# Fitting a nanobody to a helical Sphingomonas protein

How does a binder cover a surface that is both oily and charged? Nonpolar side chains gain from being hidden from water, while charged ones pay to be buried unless they find a partner. Both kinds crowd a mostly helical site on our target, a DUF2384 domain-containing protein from an unclassified Sphingomonas.

The target sequence: MSNQALLRDFAPAALRAFWRIANRWKINEQQQMLVLGINDWAILQTWRSGDVEYLPNETTIRLSHVFGIFKAINTLLRKPGAADDWLWKSNEAPFLSGQSAMQKMLSGRLGDLEEVRRYLDSELGS

The starting binder, a 112-residue nanobody: EVQLVESGGGLVQAGGSLRLSCVASGITIDDIPMAWYRQPPGNERDWVATILFGDTDYADSVKGRFTVSRDNAKNTLYLQMNSLEPEDTATYYCWDLENGIWGQGTLVTVSS

Backbone model:
């Protein structure tokens, strides 16, 4: 199978995983758009229907951070619901300064996703 | 180098069972989102299953017949396929969704 054909299938696969994460985190469609780095509701609906061949490069990077965050927090906090609760709670870590990790993730900025991921990765020791 | 290698495919009669393996090297697959996809001959690729930190989800066409599992000690993802039908004939791929990596595939042929 060519790499190009497999790349076309990556977008719907990655988004399918994202929809499950978004449901777990209880983020609404506008919040999902902020995480994905898109600003057009019609694009979100098209992607939710599975009609997507390729993701924008930035969205692919954003999803990689989302998956890393999901993995890291669920590894650190194994009790049911604890990982999701942690993401929403106010946090005094210096980079959060009383915000929740989720508030930072929902800023719309790629750099904020990266920073949350880096923090959680360091907590894993990776 | 990060690699995923599928195996366990082959020829099987309808109603039979197979277990596919996806062995990872260069990464630890613990708790990362992974998926199984298949490409039937001459047809579009189908999503089969997703495993997301222990939560599994299946395509309607395989629900109740296929089971995804993970053996962390062997760094291996499995797809147990029961009650196979000719429509399950395809090349099966595992995907590491976090890193955008997929394997070379393993062919499953289900004869009637």
């Amino acid at each position: 199978m060519s790499n190009q054909a497999l790349l076309r299938d990556f977008a719907p696969a990655a988004l399918r995983a994202f929809w499950r994460i978004a449901n777990r985190w209880k983020i609404n469609e506008q919040q999902q758009m902020l995480v994905l780095g898109i600003n057009d509701w019609a694009i979100l609906q098209t992607w939710r229907s599975g009609d997507v061949e390729y993701l924008p490069n930035e969205t692919t990077i954003r999803l990689s951070h989302v998956f890393g965050i999901f993995k890291a927090i669920n590894t650190l906090l194994r009790k049911p619901g604890a990982a999701d609760d942690w993401l929403w709670k106010s946090n005094e870590a210096p980079f959060l300064s009383g915000q929740s990790a989720m508030q930072k993730m929902l800023s719309g900025r790629l750099g904020d996703l990266e920073e949350v991921r880096r923090y959680l990765d360091s907590e894993l020791g990776s | 180098e990060v690699q995923l290698v599928e195996s366990g495919g082959g020829l099987v009669q309808a109603g039979g069972s197979l277990r596919l393996s996806c062995v990872a090297s260069g990464i630890t697959i613990d708790d990362i989102p992974m998926a199984w996809y298949r490409q039937p001959p001459g047809n579009e690729r189908d999503w089969v299953a997703t495993i997301l930190f222990g939560d599994t989800d299946y395509a309607d066409s395989v629900k109740g017949r296929f089971t995804v599992s993970r053996d962390n000690a062997k760094n291996t993802l499995y797809l147990q396929m029961n009650s196979l039908e000719p429509e399950d004939t395809a090349t099966y791929y595992c995907w590491d969704l976090e890193n955008g990596i997929w394997g070379q595939g393993t062919l499953v042929t289900v004869s009637s």

Nothing here is measured: all structures and binding outcomes are computed predictions. Residues are numbered sequentially along each chain, not by an antibody scheme, and CDR1, CDR2 and CDR3 are the nanobody's binding loops. Each step makes one or more swaps in the working design, meaning the best binder so far, and compares the result with it.

## Positions across the binding loops

We begin with Glu98→Pro in the binder's CDR3. The starting design has no reliable modelled placement on the target, so we cannot say what the glutamate touches. With this swap, predicted binding deteriorates versus the starting design. The variant's placement is uncertain too. Proline removes a charge and restricts the backbone, and either change could be responsible.

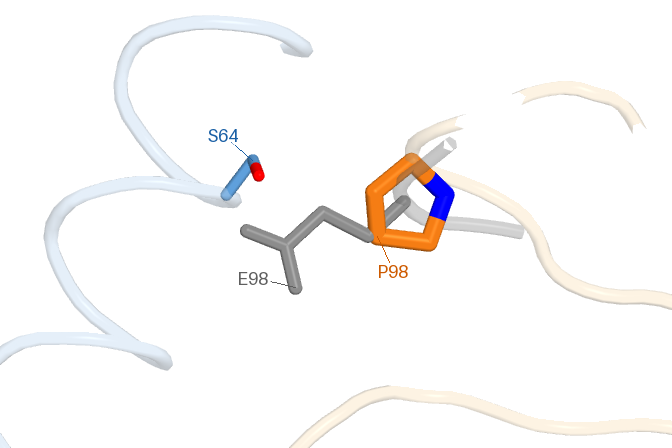
Glu98→Pro near the target's Ser64, with the old binder laid onto the new pose; in close-ups the old side chain is gray, the new one orange and target residues blue. Each close-up shows one of several predicted models, with close polar atoms joined by dashes; the discussion ignores those that don't recur across predictions.

Next comes Asp55→Tyr + Leu97→Asn, in CDR2 and CDR3, again with no known contacts for the old residues. In the modelled complex, the variant binds less favorably than the starting design. It finds no clear position on the target, and we cannot separate the effect of losing an acid from that of making a nonpolar position polar.

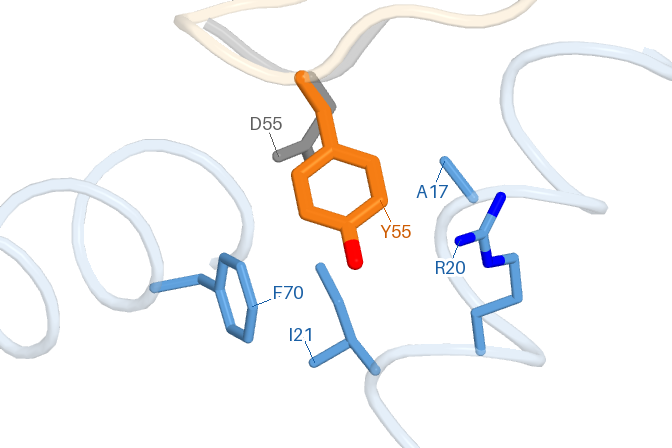
Asp55→Tyr with the target's Ala17, Arg20, Ile21 and Phe70, the old binder superimposed on the new pose.

Asp31→Asn replaces a CDR1 acid, whose partners are likewise unknown, with an amide of similar size. The swap is predicted to stabilize the complex, and this variant becomes the working design. The binder now has a well-defined placement, with Asn31 resting against the target's Lys71 and hydrogen-bonding to its Thr75. A neutral amide can both donate and accept hydrogen bonds and costs less to bury than a carboxylate, which may explain the gain even beside a lysine.

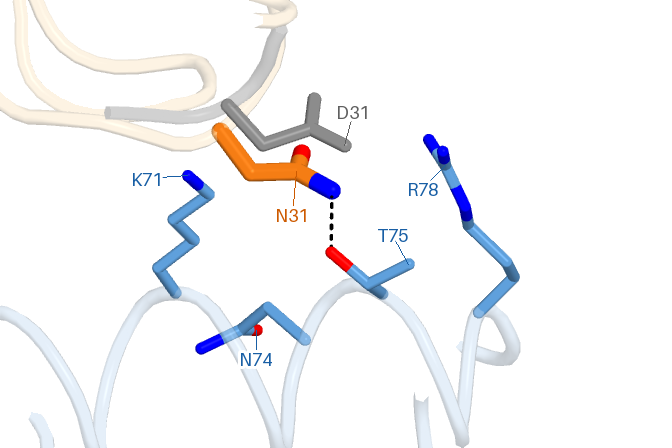
Asp31→Asn beside the target's Lys71, Asn74, Thr75 and Arg78.

## Around the target's Arg20, Phe67 and Lys71

Asp55→Glu lengthens a CDR2 side chain that lies against the target's Arg20 and forms a salt bridge with it. Carrying this swap, the binder forms a predicted interaction that roughly matches that of the working design. Glu55 keeps the salt bridge but not the packing. The flexible arginine can probably reach an acid of either length. With no clear gain, Asp55 stays.

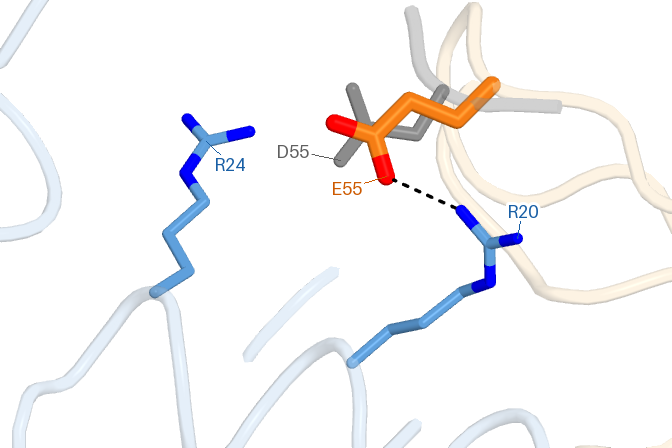
Asp55→Glu with the target's Arg20 and Arg24.

Glu98→Lys reverses a charge in CDR3. In the working design, Glu98 forms salt bridges with the target's Lys71 and Arg117, lies against Phe67 and Gly68, and makes a backbone hydrogen bond with Ser64. With lysine, computed binding deteriorates. The model no longer places the binder reliably, plausibly because a positive charge now faces the basic residues that the acid used to satisfy.

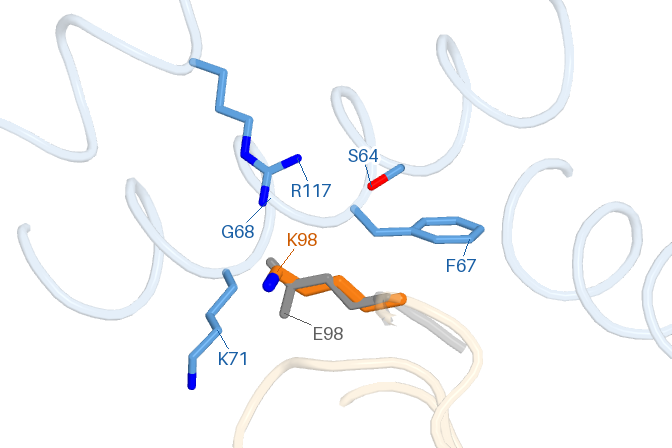
Glu98→Lys among the target's Ser64, Phe67, Gly68, Lys71 and Arg117.

Leu97→Thr alters the neighboring binder residue, which nestles against the target's Ala13 and Phe67. In the calculation, this variant binds less favorably than the working design. No dependable contacts emerge. Threonine is shorter and bears a hydroxyl, so it probably covers this nonpolar patch less well.

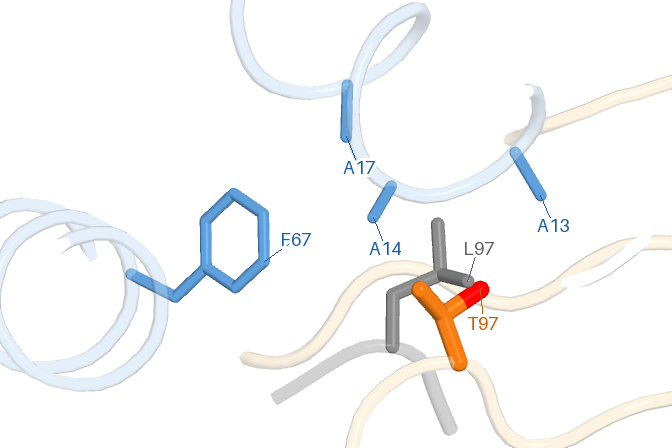
Leu97→Thr facing the target's Ala13, Ala14, Ala17 and Phe67.

Pro33→Leu + Leu97→Met changes binder residues that share a partner: both touch the target's Phe67, and Leu97 also meets Ala13. Together the swaps are predicted to destabilize the complex. Its arrangement becomes uncertain although both replacements are hydrophobic, suggesting that shape or rigidity matters as well. Either swap could be the cause.

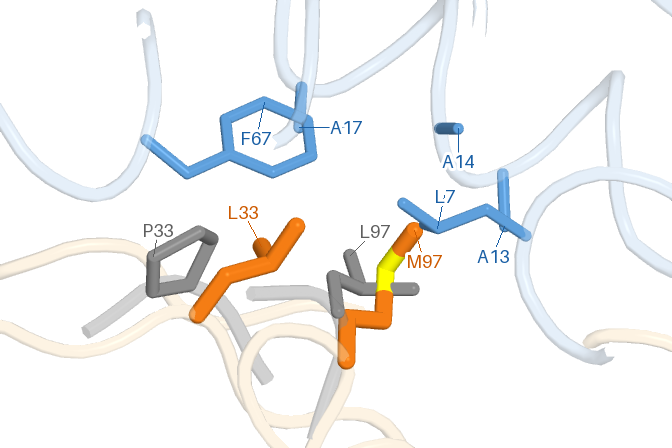
Pro33→Leu + Leu97→Met with the target's Leu7, Ala13, Ala14, Ala17 and Phe67.

Asn31→Phe + Leu52→Arg spans CDR1 and CDR2. Asn31 contacts the target's Lys71 and Thr75, while Leu52 sits against its Arg20, Ile21 and Phe70. Carrying both swaps, the binder is expected to interact far more weakly than the working design. It has no settled position. Phenylalanine cannot make the side-chain hydrogen bond to Thr75, and arginine brings a positive charge to a partly oily spot beside Arg20. Both are plausible costs, but this step cannot apportion them.

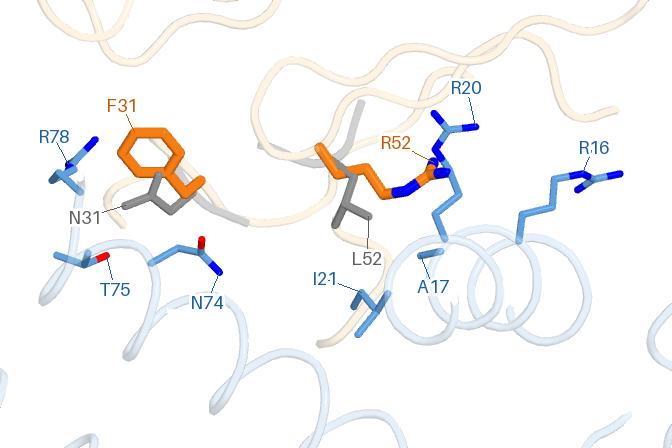
Asn31→Phe + Leu52→Arg, laid onto the earlier design's pose, with the target's Arg16, Ala17, Arg20, Ile21, Asn74, Thr75 and Arg78.

Asp55→Met + Glu98→Gln neutralizes the binder acids that pair with the target's Arg20 and with its Lys71 and Arg117, respectively. Predicted binding deteriorates versus the working design, and the modelled arrangement is unreliable. Glutamine preserves nearly all of glutamate's shape, yet neither new residue can form a salt bridge. Lost charge pairing is a likely reason, though we cannot tell which position matters more.

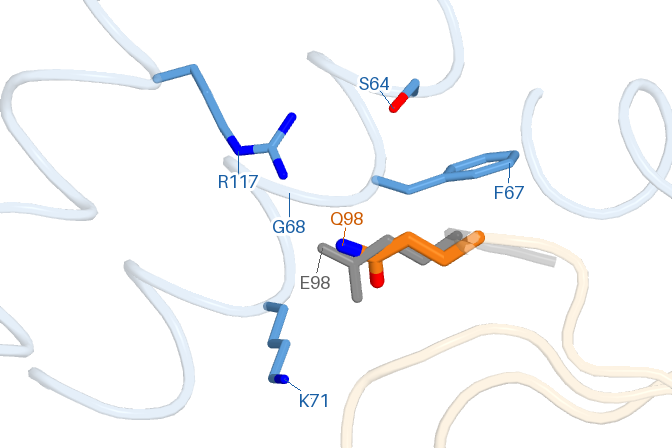
Glu98→Gln with the target's Ser64, Phe67, Gly68, Lys71 and Arg117.

## CDR3 and the target's Leu6 to Phe67 surface

Glu98→Phe puts an aromatic ring where the binder's acid lies over the target's Phe67 and Gly68 and reaches Lys71 and Arg117. In the modelled complex, the variant binds less favorably than the working design. Its contacts cannot be read with confidence. A ring might pack against Phe67, but it cannot balance the nearby positive charges. Every replacement tried here removes the carboxylate, which points to that group as the important feature.

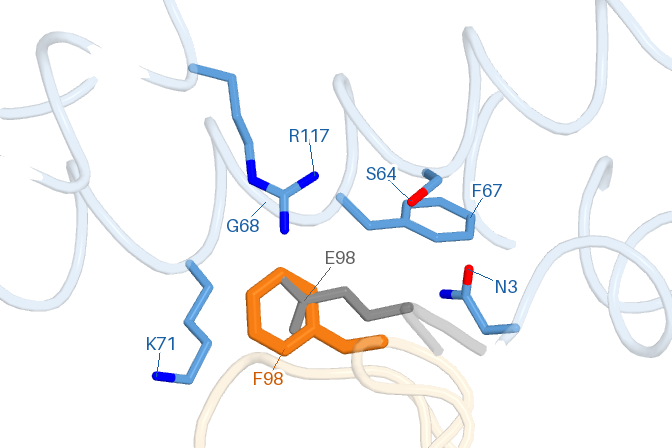
Glu98→Phe with the target's Asn3, Ser64, Phe67, Gly68, Lys71 and Arg117.

Leu97→Phe enlarges the binder side chain that meets the target's Ala13 and Phe67 while keeping it nonpolar. The computed effect is to destabilize the complex, which loses its clear geometry. Since the smaller threonine also fares worse, the space seems to suit leucine's particular size and branching.

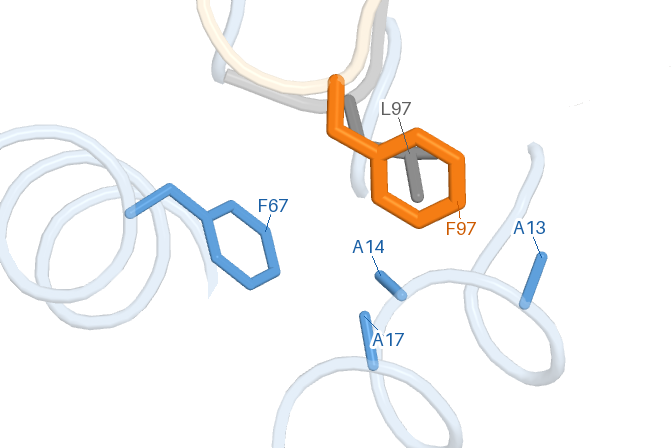
Leu97→Phe beside the target's Ala13, Ala14, Ala17 and Phe67.

Trp95→Arg exchanges a CDR3 ring system that covers the target's Leu6, Asp9 and Phe10 for a flexible, positive side chain. With it, the binder's predicted interaction is weaker than that of the working design. No trustworthy placement is found. Arginine could in principle pair with Asp9, but that probably would not repay the loss of tryptophan's broad face against Leu6 and Phe10.

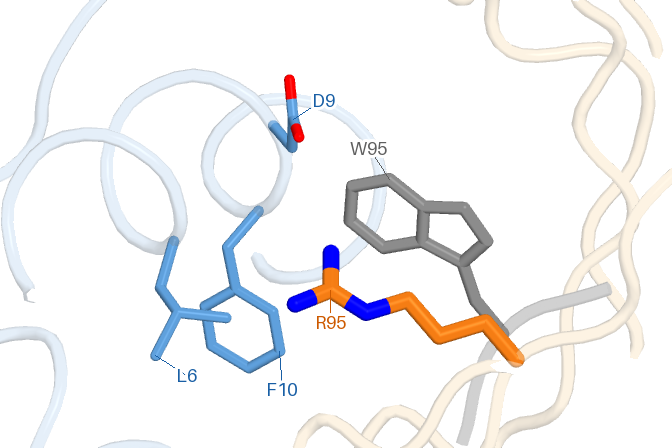
Trp95→Arg with the target's Leu6, Asp9 and Phe10.

## The patch around the target's Phe67 and Phe70

Pro33→Trp places the largest side chain where a compact CDR1 residue touches the target's Phe67. Modelled binding deteriorates versus the working design, and the binder's position is left in doubt. Tryptophan may crowd the site, or the loop may depend on proline's rigidity. Either reading is compatible with the earlier variant containing Leu33.

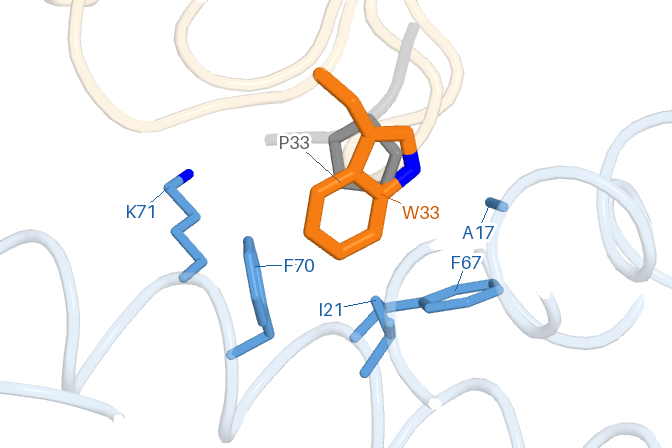
Pro33→Trp among the target's Ala17, Ile21, Phe67, Phe70 and Lys71.

Leu52→Trp adds bulk to the CDR2 residue lodged against the target's Arg20, Ile21 and Phe70. In the calculation, the variant binds far less favorably than the working design. The model offers no firm contacts to inspect. Tryptophan and the arginine tried earlier both reach farther than leucine, so limited room is a reasonable inference.

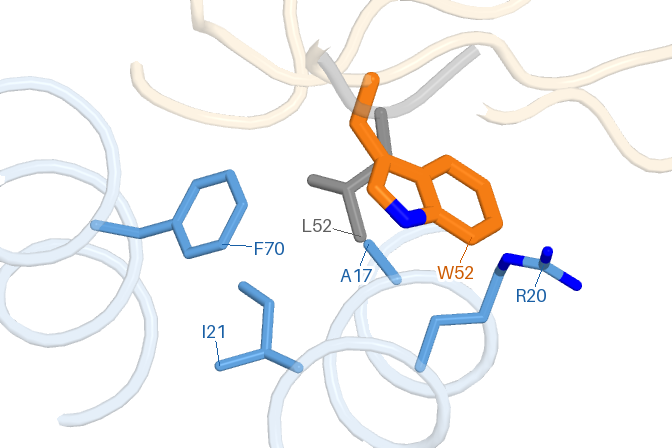
Leu52→Trp, superimposed on the earlier design's pose, with the target's Ala17, Arg20, Ile21 and Phe70.

Leu97→Arg introduces a charge at the binder's contact with the target's Ala13 and Phe67. It is predicted to destabilize the complex severely, and no convincing arrangement remains. This is a larger loss than with threonine or phenylalanine, probably because arginine adds the cost of burying an unpaired charge to a poor fit.

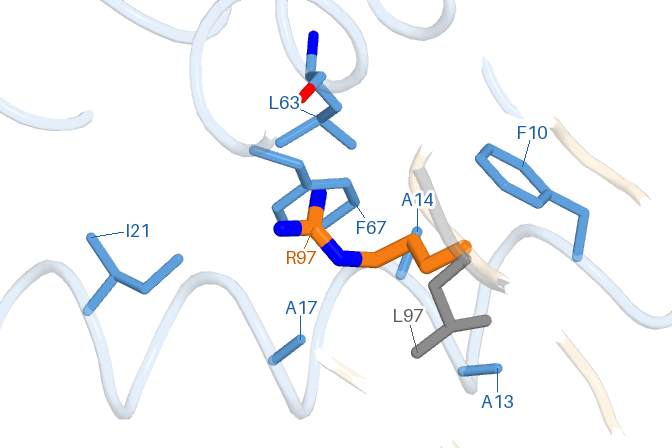
Leu97→Arg with the target's Phe10, Ala13, Ala14, Ala17, Ile21, Leu63 and Phe67.

## CDR1 and the target's Lys71

Ile32→Ala trims a CDR1 side chain that leans on the target's Lys71 down to a methyl group. Carrying it, the binder forms a far stronger predicted interaction than the working design, and takes over that role.

Ala32 still touches Lys71, so the informative changes lie elsewhere. The binder's Thr28 gains a backbone hydrogen bond with Lys71, its Phe53 gains one with the target's Arg24, and its Thr50 now meets the target's Ala17. Asn31 stops packing against Lys71. Removing bulk seems to let CDR1 and CDR2 settle more comfortably, a reminder to look beyond the swapped residue.

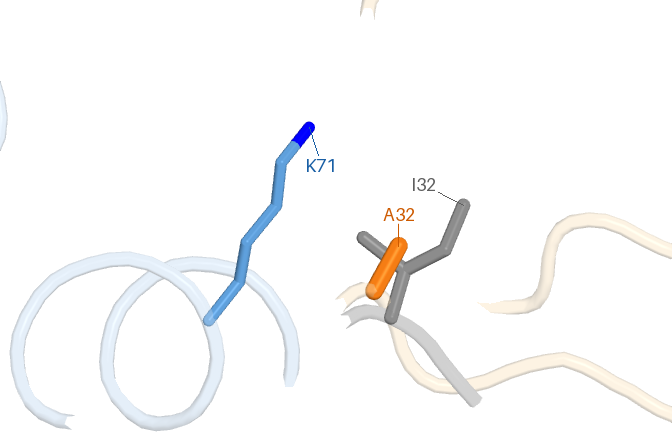
Ile32→Ala next to the target's Lys71.

Asn31→Thr + Ile101→Val pairs swaps in CDR1 and CDR3. Asn31 hydrogen-bonds to the target's Thr75, whereas Ile101 has no persistent contact with the target. Predicted binding improves over the working design, and both swaps are carried forward.

Thr31 keeps a hydrogen bond to Thr75, adds one to the backbone of Lys71, and fits against Lys71, Asn74 and Thr75. Meanwhile the binder's Thr28 and Ala32 give up their contacts with Lys71, and Val101 makes no lasting contact. Threonine's combination of a hydroxyl and a methyl group plausibly suits this spot, but neither swap is tested alone, so the gain belongs to the pair.

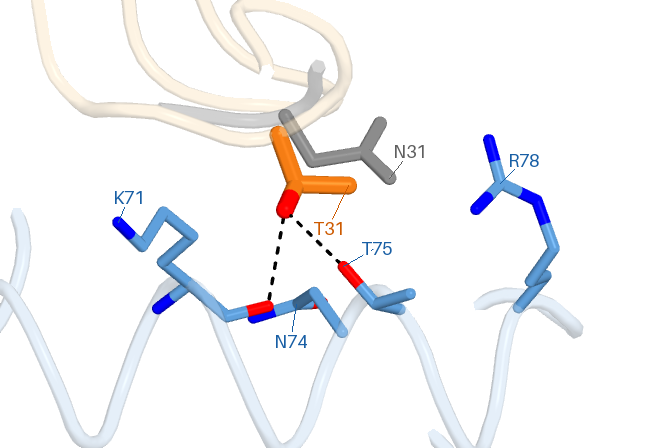
Asn31→Thr with the target's Lys71, Asn74, Thr75 and Arg78.

## CDR2 and the target's Arg20

Asp57→Tyr replaces a CDR2 acid that both lies against the target's Arg20 and forms a salt bridge with it. In the modelled complex, the variant binds far less favorably than the working design, which keeps Asp57.

Tyr57 still rests on Arg20, but the salt bridge is gone. Other binder-to-target contacts disappear too: Pro33 with Phe70, Thr50 with Ala17, and the backbone hydrogen bond of Phe53 with Arg24. The binder's Asp55 gains a salt bridge to Arg24, evidently too little to compensate. Asp57 may therefore help position the whole loop as well as supply charge.

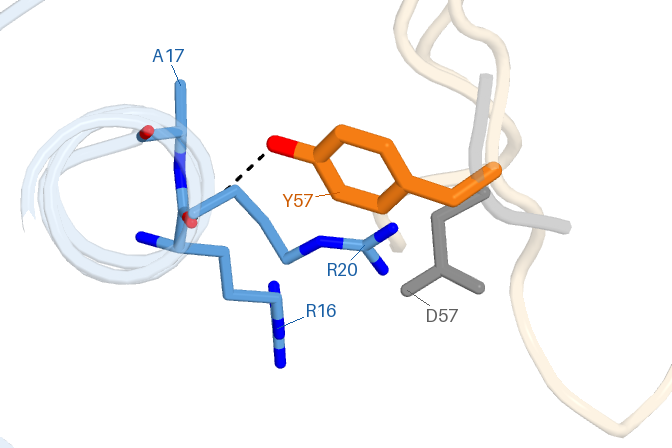
Asp57→Tyr near the target's Arg16, Ala17 and Arg20.

## What this target wants from a binder

The best design carries Asp31→Thr (by way of Asn), Ile32→Ala and Ile101→Val. It is predicted to bind far better than the starting nanobody, with a confidently modelled interface.

Its sequence: EVQLVESGGGLVQAGGSLRLSCVASGITIDTAPMAWYRQPPGNERDWVATILFGDTDYADSVKGRFTVSRDNAKNTLYLQMNSLEPEDTATYYCWDLENGVWGQGTLVTVSS

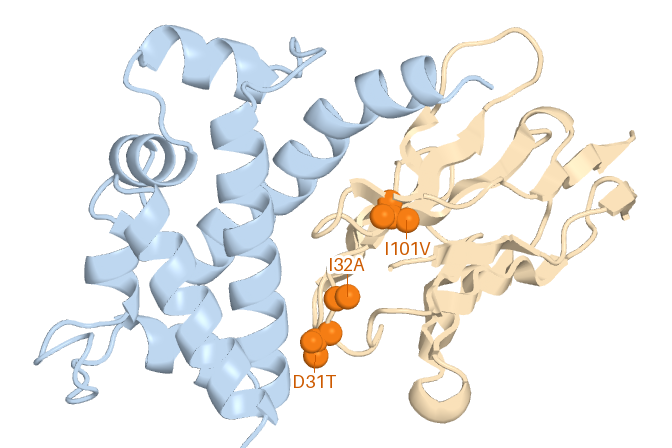
The whole final complex, with the target pale blue, the binder pale orange and side chains that differ from the start shown as orange spheres.

The predictions favor closely fitting nonpolar residues over the target's oily patches: the binder's Trp95 on Leu6 and Phe10, Leu97 on Ala13 and Phe67, Pro33 on Phe67 and Phe70, and Leu52 on Ile21 and Phe70. Among the target's basic residues they favor acids, with Glu98 facing Lys71 and Arg117, and Asp57 and either Asp or Glu at position 55 facing Arg20. In CDR1 they favor a small, neutral hydrogen-bonding residue at 31, near the target's Thr75, and alanine over isoleucine at 32.

Untested positions also contribute in the model. The binder's Asp30 pairs with the target's Arg78, and its Phe53 lies against Phe70, Asn74 and Arg78. From the framework, Arg45 pairs with the target's Asp9, Tyr37 meets Ala13, Trp47 meets Arg16, and Tyr93 and Trp102 cover Leu6.

The predictions argue against removing the acids at 57 and 98, placing arginine on the nonpolar patches, or forcing larger rings into positions 33, 52 and 97. On this surface, they favor matched charge and a close fit over added bulk.